# An antibody Fv against the DNA/RNA-binding protein Alba

The target was Alba, an archaeal DNA/RNA-binding protein, from an unclassified member of the Methanomassiliicoccales.

Target sequence, possibly a single domain of the protein: MFEGNVMFVGKKPIMSYVLTAVPKLEELGGLTVRARGMSISKAVDIALILQDRYVKECHIDAIDIRTEVLDGENGEKVKVSSIEIRLSSPVTTAK

Starting Fv sequences: VH: EVQLVESGGGLVQPGGSLRLSCAASGYTSKYLADHWVRQAPGKGLEWVGYNSPYDGDTNYNEKFKGRFTISSDKSKNTAYLQMNSLRAEDTAVYYCSRGYPYGPLFYWGQGTLVTVSS VL: DIQMTQSPSSLSASVGDRVTITCRASQALDGFLAWYQQKPGKAPKLLIYSIEILQTGVPSRFSGSGSGTDFTLTISSLQPEDFATYYCQEEYNGVLTFGQGTKVEIK

Modelled complex:
Amino acid sequence: MFEGNVMFVGKKPIMSYVLTAVPKLEELGGLTVRARGMSISKAVDIALILQDRYVKECHIDAIDIRTEVLDGENGEKVKVSSIEIRLSSPVTTAK
Amino acid sequence: EVQLVESGGGLVQPGGSLRLSCAASGYTSKYLADHWVRQAPGKGLEWVGYNSPYDGDTNYNEKFKGRFTISSDKSKNTAYLQMNSLRAEDTAVYYCSRGYPYGPLFYWGQGTLVTVSS
Amino acid sequence: DIQMTQSPSSLSASVGDRVTITCRASQALDGFLAWYQQKPGKAPKLLIYSIEILQTGVPSRFSGSGSGTDFTLTISSLQPEDFATYYCQEEYNGVLTFGQGTKVEIK
């Protein structure tokens, strides 16, 4: 699911991603949500739910979309869309 | 260790008021909200509402709106449930809990009993 | 004000049995459902959140699954300490709703 502050969106339920992301965003002050193909709308939902409901002070700093070329099962090249959504939040100052 | 301790329960007459307190010790994320959940004797869990001390966001089970108010005091790490116009059916154990506004509820107190009776 | 429907309302099982509790949400959920355990005289305890994630300290014999409106809590091998009432919980538009509970009794 995570590699550093990058979260890869796959088949798990949307709130599994959201609820594991909140403490990461709070701890690290930043998070990148990455997805391909059919998971792209899910990545957008995750980012918006994080901003609208959980870490309301966070900001979507960048959205990068691109075409990726992957290997298919029979060796053919397959083009898929991908997205990276970068979120930032003020680092919580412990008192 | 995070601990939540409710207080302020007791016997109150119908139409009366009561304020419950929930003192927290230990640190929780500022994004957690103060929830109250009640349980009438022999019955299931019923969510009352939350208040988020972080941004003041609140929401209530419609059943209690107008009679019950949840507030938080960040400086004392304490939440409150103000209950007004109490009725016999409000007799329950009242739990405070901390969780995200939309759930889940990670931390729970031991509960405090409120009895509404003549 | 709609409660989730849990089934069964109660069950008796022997130690070692596989136990399955079902919860039906009031609307299709995309990823949120939590399960709580409550032992007699105690506060509820979070077991599972986000359908399938075990809370820290919860034994691996507990598991959650489901999608859409139908969700299950499974205890793979029932233990004597699992005697409790179990509640599911959903969220919709900022309102948290619990199921009515399932009482598990050891036979």

The site combined a largely hydrophobic helical surface, including target M15, L19, V22 and Y54, with polar and charged residues such as K12, S16, E26, R53, K56 and E57. All structures and binding outcomes described here were computed, and none was measured.

Binder residues are marked HC for the heavy chain and LC for the light chain, and are numbered sequentially along each chain rather than by an antibody scheme. Each candidate carried one substitution and was compared with the template, the best design up to that point.

## The surface around target L19

The first candidate carried LC Y49→D, at a framework position where tyrosine lay against target L19. Predicted affinity decreased sharply, and the starting design remained the template. No reliable binding arrangement emerged for the variant. A short, charged side chain was probably a poor partner for leucine, which offers nothing to repay the cost of stripping water from a carboxylate.

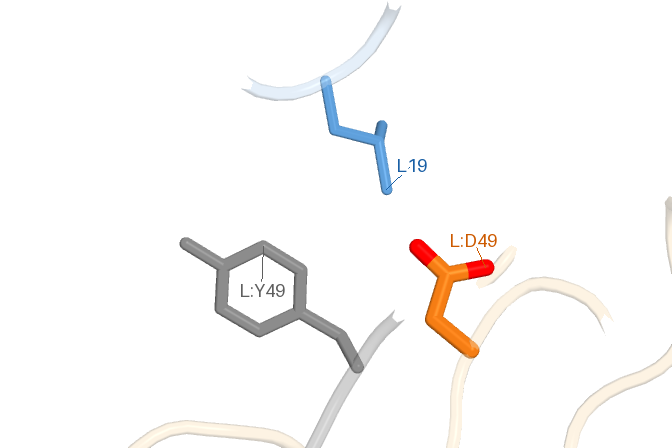
LC Y49→D beside target L19, with the old side chain in gray, the new one in orange and the target in blue. In every panel, a dashed line is a polar contact in that particular model; the discussion ignores those that don't recur across predictions.

In CDR-H3, HC Y100→R replaced a ring that rested on target L19, V22 and Y54. This candidate was expected to be a much weaker binder and was dropped. It could not be placed on the target with confidence. Arginine likely brought charge and flexibility to a patch better served by a flat aromatic surface.

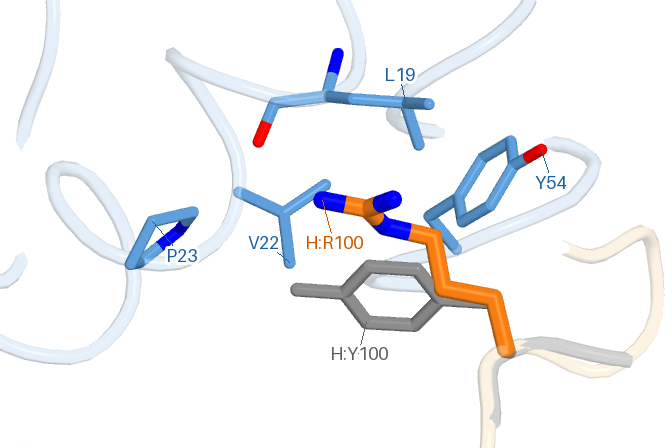
HC Y100→R overlaid on the template's pose, with target L19, V22, P23 and Y54.

HC Y100→I put a branched aliphatic residue in place of the same tyrosine, against target L19, V22 and Y54. Predicted affinity again fell steeply, leaving the template unchanged. The bound position was too uncertain to assign contacts, but the result suggested that hydrophobicity alone was insufficient without the reach and shape of tyrosine.

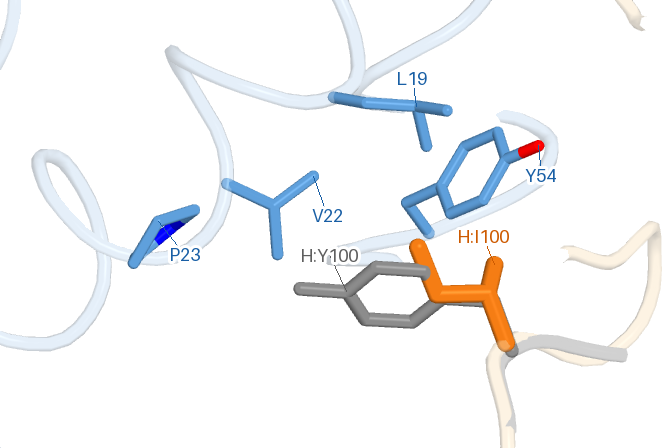
HC Y100→I superimposed on the template's pose, near target L19, V22, P23 and Y54.

## CDR-L2 and the adjoining framework

LC I53→E changed a CDR-L2 residue that leaned on target S16. Predicted affinity increased, and the candidate became the template. The glutamate stayed against S16, hydrogen-bonded to it and formed a salt bridge with target K12. Nearby, LC S50 exchanged its hydrogen bond to the target M15 backbone for bonds to the backbone and side chain of S16. An acid apparently suited this lysine and serine better than a nonpolar group did.

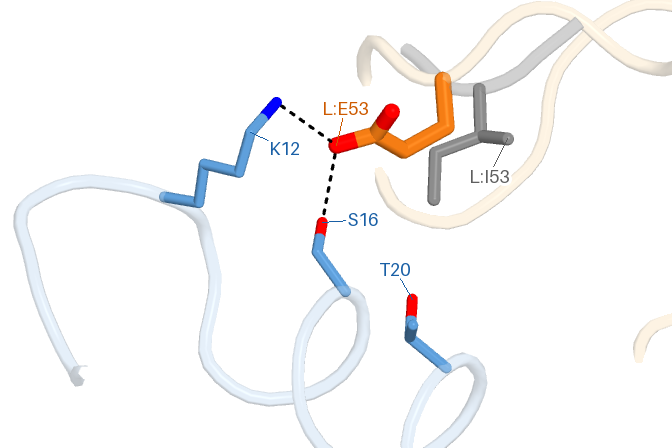
LC I53→E with target K12, S16 and T20.

LC Y49→W enlarged the framework ring that touched target L19. The resulting design was expected to be a stronger binder, and the substitution was carried forward with LC E53. Tryptophan retained L19 and also reached target S16, although HC Y54 lost its packing against target E57. Taken with the aspartate result, this pointed to a preference for a broad, largely nonpolar surface over the leucine.

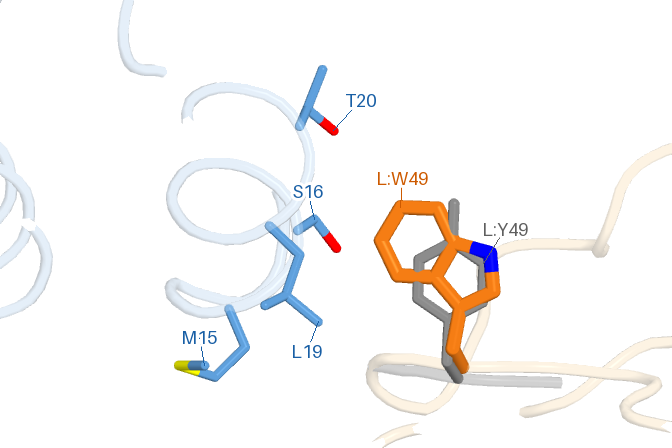
LC Y49→W with target M15, S16, L19 and T20.

LC E53→T replaced the glutamate that paired with target K12 and hydrogen-bonded to S16. Predicted affinity decreased, so glutamate was retained. Threonine only grazed S16 and made no salt bridge, presumably because it is short and uncharged. HC Y54 gained a hydrogen bond to the target K56 backbone and packing against E57, which evidently did not compensate.

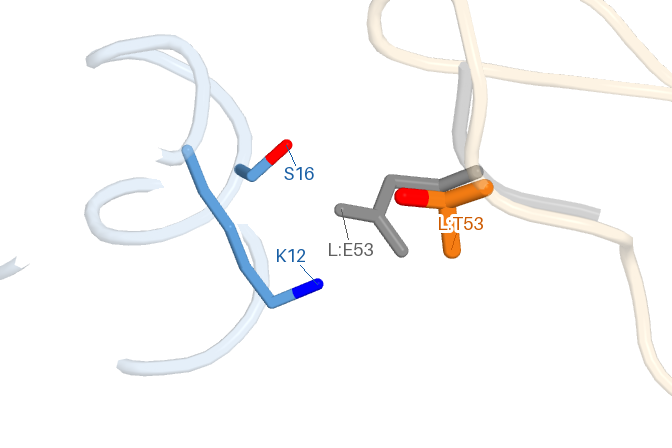
LC E53→T with target K12 and S16.

## The flanks of the site: CDR-H1, CDR-H2 and CDR-L2

HC D57→R reversed the charge of a CDR-H2 residue that formed a salt bridge with target K56. Predicted affinity was essentially unchanged, and the template was kept. Arginine hydrogen-bonded to the target R53 backbone and lay along K56, bringing like charges together, while HC D55 also lost its bridge to K56. HC Y54, however, gained hydrogen bonds to the backbone of target K56 and E57 and packed against E57. These gains may have balanced the losses.

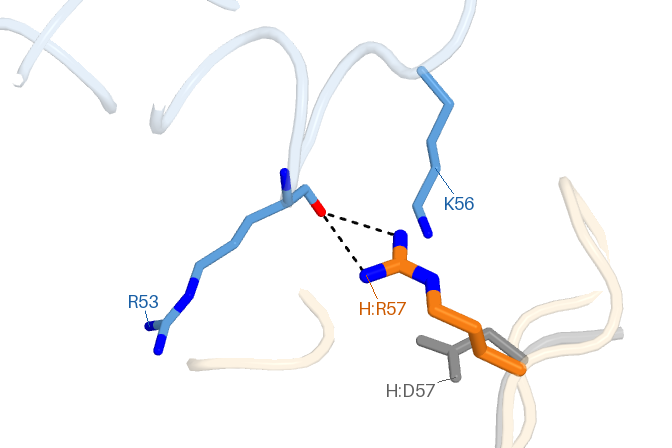
HC D57→R with target R53 and K56.

In CDR-H1, HC Y31→I removed a tyrosine that contacted target E26, V55 and E57 and hydrogen-bonded to E57. A large decrease in predicted affinity followed, and the candidate was set aside. Isoleucine touched target V22, E26 and V55 but no longer reached E57. This mixed surface probably favored a side chain offering both a ring for packing and a polar tip.

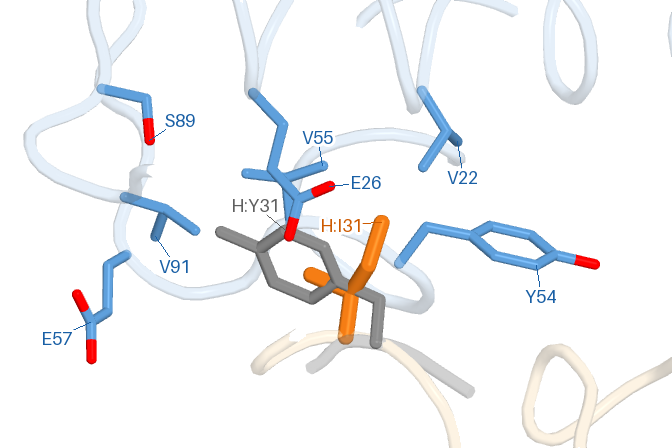
HC Y31→I among target residues including V22, E26, V55 and E57.

LC S50→T added a methyl group to a serine that sat against target M15 and S16 and hydrogen-bonded to the latter. The candidate was expected to bind about as well as the template and was not adopted. Threonine extended the packing to target L19 but lacked the hydrogen bonds, and LC E52 lost contact with target P13. Extra nonpolar contact seemed to offset what was given up.

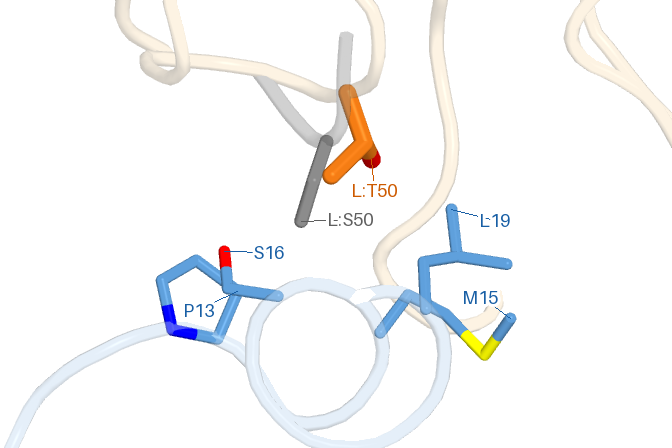
LC S50→T with target P13, M15, S16 and L19.

HC Y31→S placed a small hydroxyl-bearing residue where tyrosine spanned target E26, V55 and E57. This candidate was expected to be a weaker binder, and tyrosine stayed. Serine hydrogen-bonded to target E26 through both its backbone and side chain, and to the target Y54 backbone. Those bonds may explain why the loss was smaller than with isoleucine, but neither replacement preserved the ring or the link to E57.

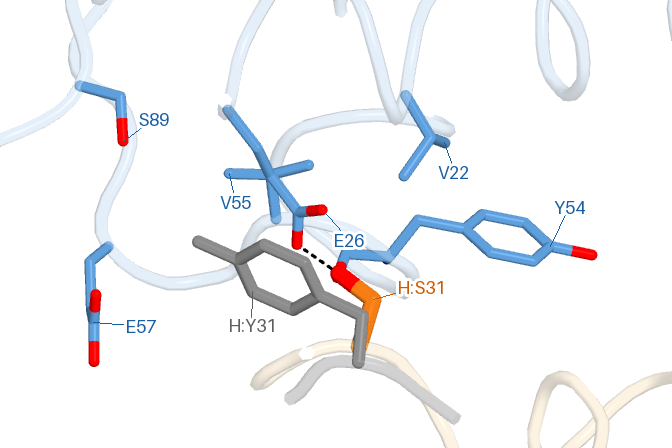
HC Y31→S among target residues including E26, Y54, V55 and E57.

HC Y54→L altered a CDR-H2 tyrosine that only brushed target E57 in the template. Predicted affinity decreased, and the substitution was discarded. Leucine made similarly marginal contact with target K56 and E57, so the contacts did not explain the difference.

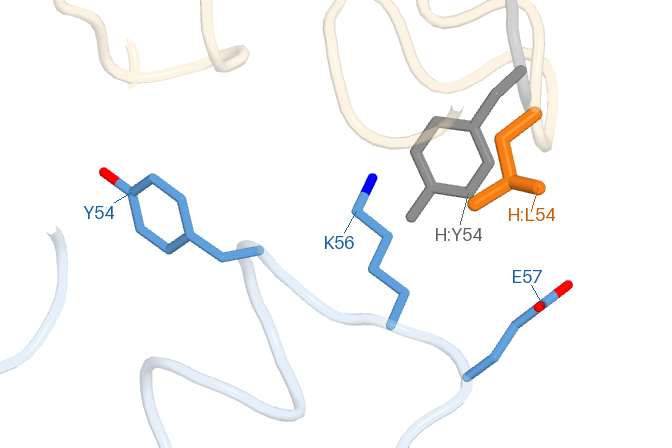
HC Y54→L with target Y54, K56 and E57.

LC E53→H introduced an imidazole ring in place of the carboxylate that engaged target K12 and S16. The candidate was expected to be a far weaker binder, and the template stood. Histidine made no persistent contact with the target. As with threonine, losing the negative charge near K12 and the hydrogen bond to S16 was the likely cause.

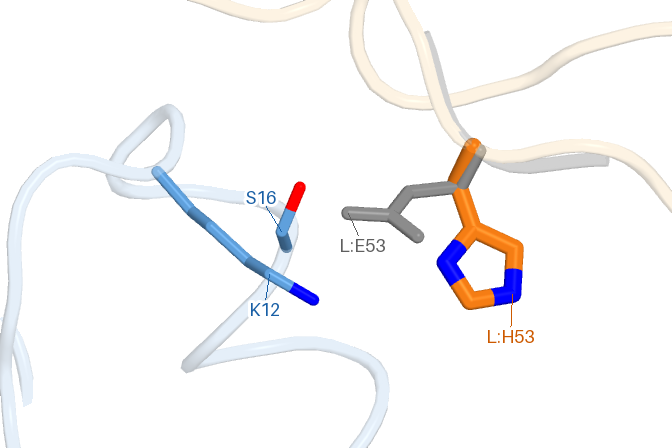
LC E53→H with target K12 and S16.

HC D55→R reversed the other CDR-H2 charge paired with target K56. There was no appreciable change in predicted affinity, and aspartate was kept. Arginine lay against target R53 and hydrogen-bonded to the backbone of target D52 and R53, while its own backbone bonded to K56. HC Y54 gained contacts with target K56 and E57, but HC D57 lost its salt bridge and HC Y31 its packing against E57. The loop again appeared able to trade charge pairing for backbone hydrogen bonds.

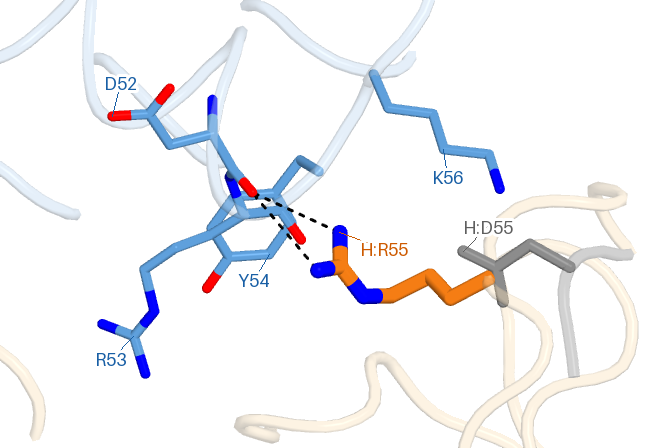
HC D55→R with target D52, R53, Y54 and K56.

## CDR-H3 and the LC loops

HC Y100→W set a larger aromatic residue where tyrosine met target L19, V22 and Y54. Predicted affinity dropped markedly, and the candidate was not taken further. Its modelled complex was unreliable, leaving the new contacts unknown. Since charged, aliphatic and larger aromatic replacements all fared poorly, the position probably depended on the particular size and shape of tyrosine.

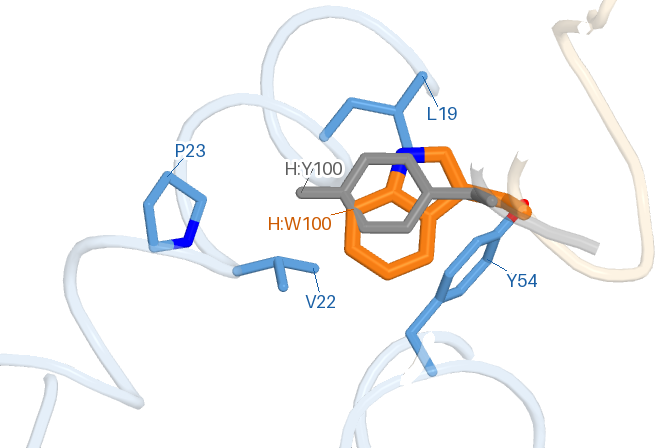
HC Y100→W overlaid on the template's pose, with target L19, V22, P23 and Y54.

In CDR-L1, LC F32→G removed a side chain that rested on target M15 and L19. This candidate was expected to be a stronger binder and became the template. Glycine kept only a glancing contact with M15, so the contacts did not account for the gain. Relief of crowding or greater loop freedom was possible, but neither was demonstrated.

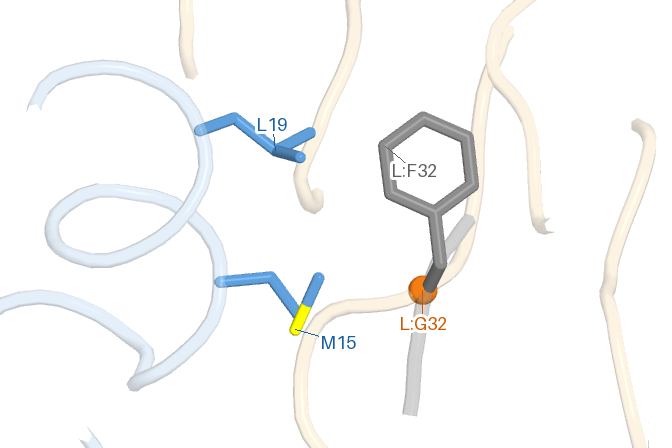
LC F32→G with target M15 and L19.

LC I51→E introduced an acid where isoleucine packed against target P13. Predicted affinity stayed about level, and the template was retained. Glutamate scarcely reached P13, and neighboring LC E52 lost a salt bridge it had made with target K12 in the template. The outcome suggested that neither contact was decisive.

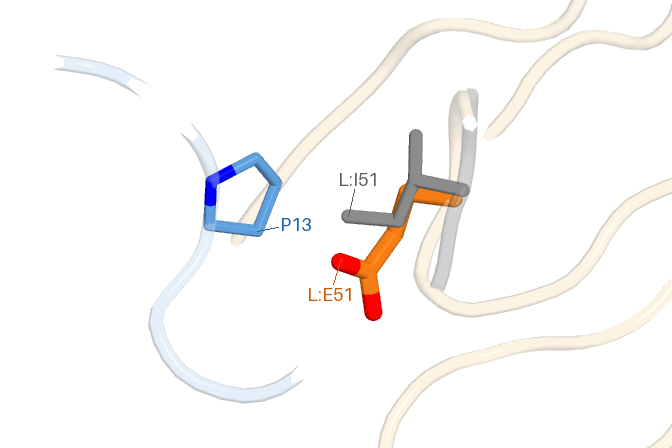
LC I51→E with target P13.

LC L96→F enlarged a CDR-L3 residue that had no lasting contact with the target. The candidate was expected to be neither a stronger nor a weaker binder, and leucine remained. Phenylalanine also stayed clear of the target. Elsewhere, HC K30, Y54 and Y102 gained backbone-mediated hydrogen bonds with target E26, K56 and Y54, respectively, while HC D57 and LC E91 lost their salt bridges. These indirect shifts may have cancelled out.

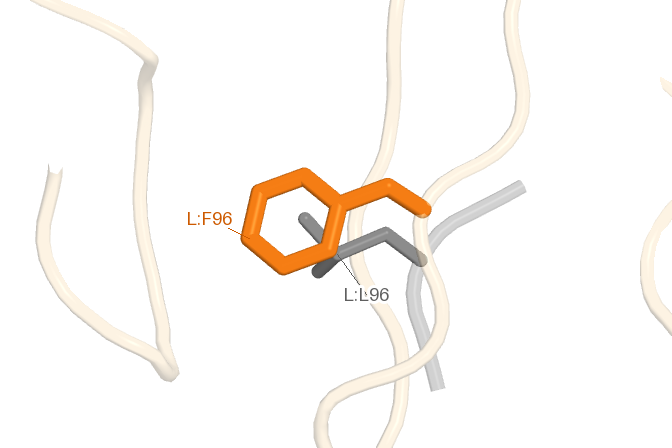
LC L96→F, with no target residue near enough to be drawn.

## The interface as a whole

The best design combined LC F32→G, LC Y49→W and LC I53→E with an unchanged HC. It was expected to be a much stronger binder than the starting Fv, although its interface was predicted with only moderate confidence.

Final Fv sequences: VH: EVQLVESGGGLVQPGGSLRLSCAASGYTSKYLADHWVRQAPGKGLEWVGYNSPYDGDTNYNEKFKGRFTISSDKSKNTAYLQMNSLRAEDTAVYYCSRGYPYGPLFYWGQGTLVTVSS VL: DIQMTQSPSSLSASVGDRVTITCRASQALDGGLAWYQQKPGKAPKLLIWSIEELQTGVPSRFSGSGSGTDFTLTISSLQPEDFATYYCQEEYNGVLTFGQGTKVEIK

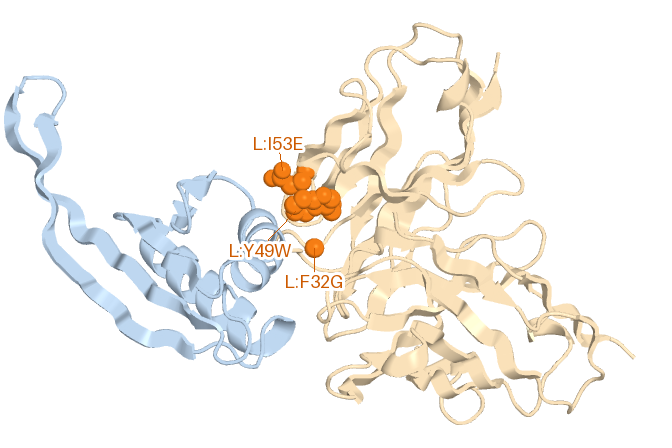
The final complex, with the target in pale blue, the binder in pale orange and the side chains that differ from the start as orange spheres.

The predictions favored aromatic residues over the target's hydrophobic helical surface: tyrosine at HC 100 against L19, V22 and Y54, tryptophan at LC 49 against L19, and tyrosine at HC 31 reaching from V22 and V55 to E57. They also favored glutamate at LC 53, facing target K12 and S16. Glycine was preferred to phenylalanine at LC 32, and tyrosine to leucine at HC 54, for reasons the contacts left open.

Other contacts in the final model were never tested by substitution. HC Y27 and S29 hydrogen-bonded to target E26, HC K30 and LC E91 paired with target E57 and R53, respectively, and HC Y102 and P104 added packing.

The predictions argued against replacing HC Y100 or Y31, placing an acid at LC 49, or removing the acid at LC 53. The substitutions tried at HC 55 and 57 and at LC 50, 51 and 96 were individually tolerated, but brought no predicted gain in affinity.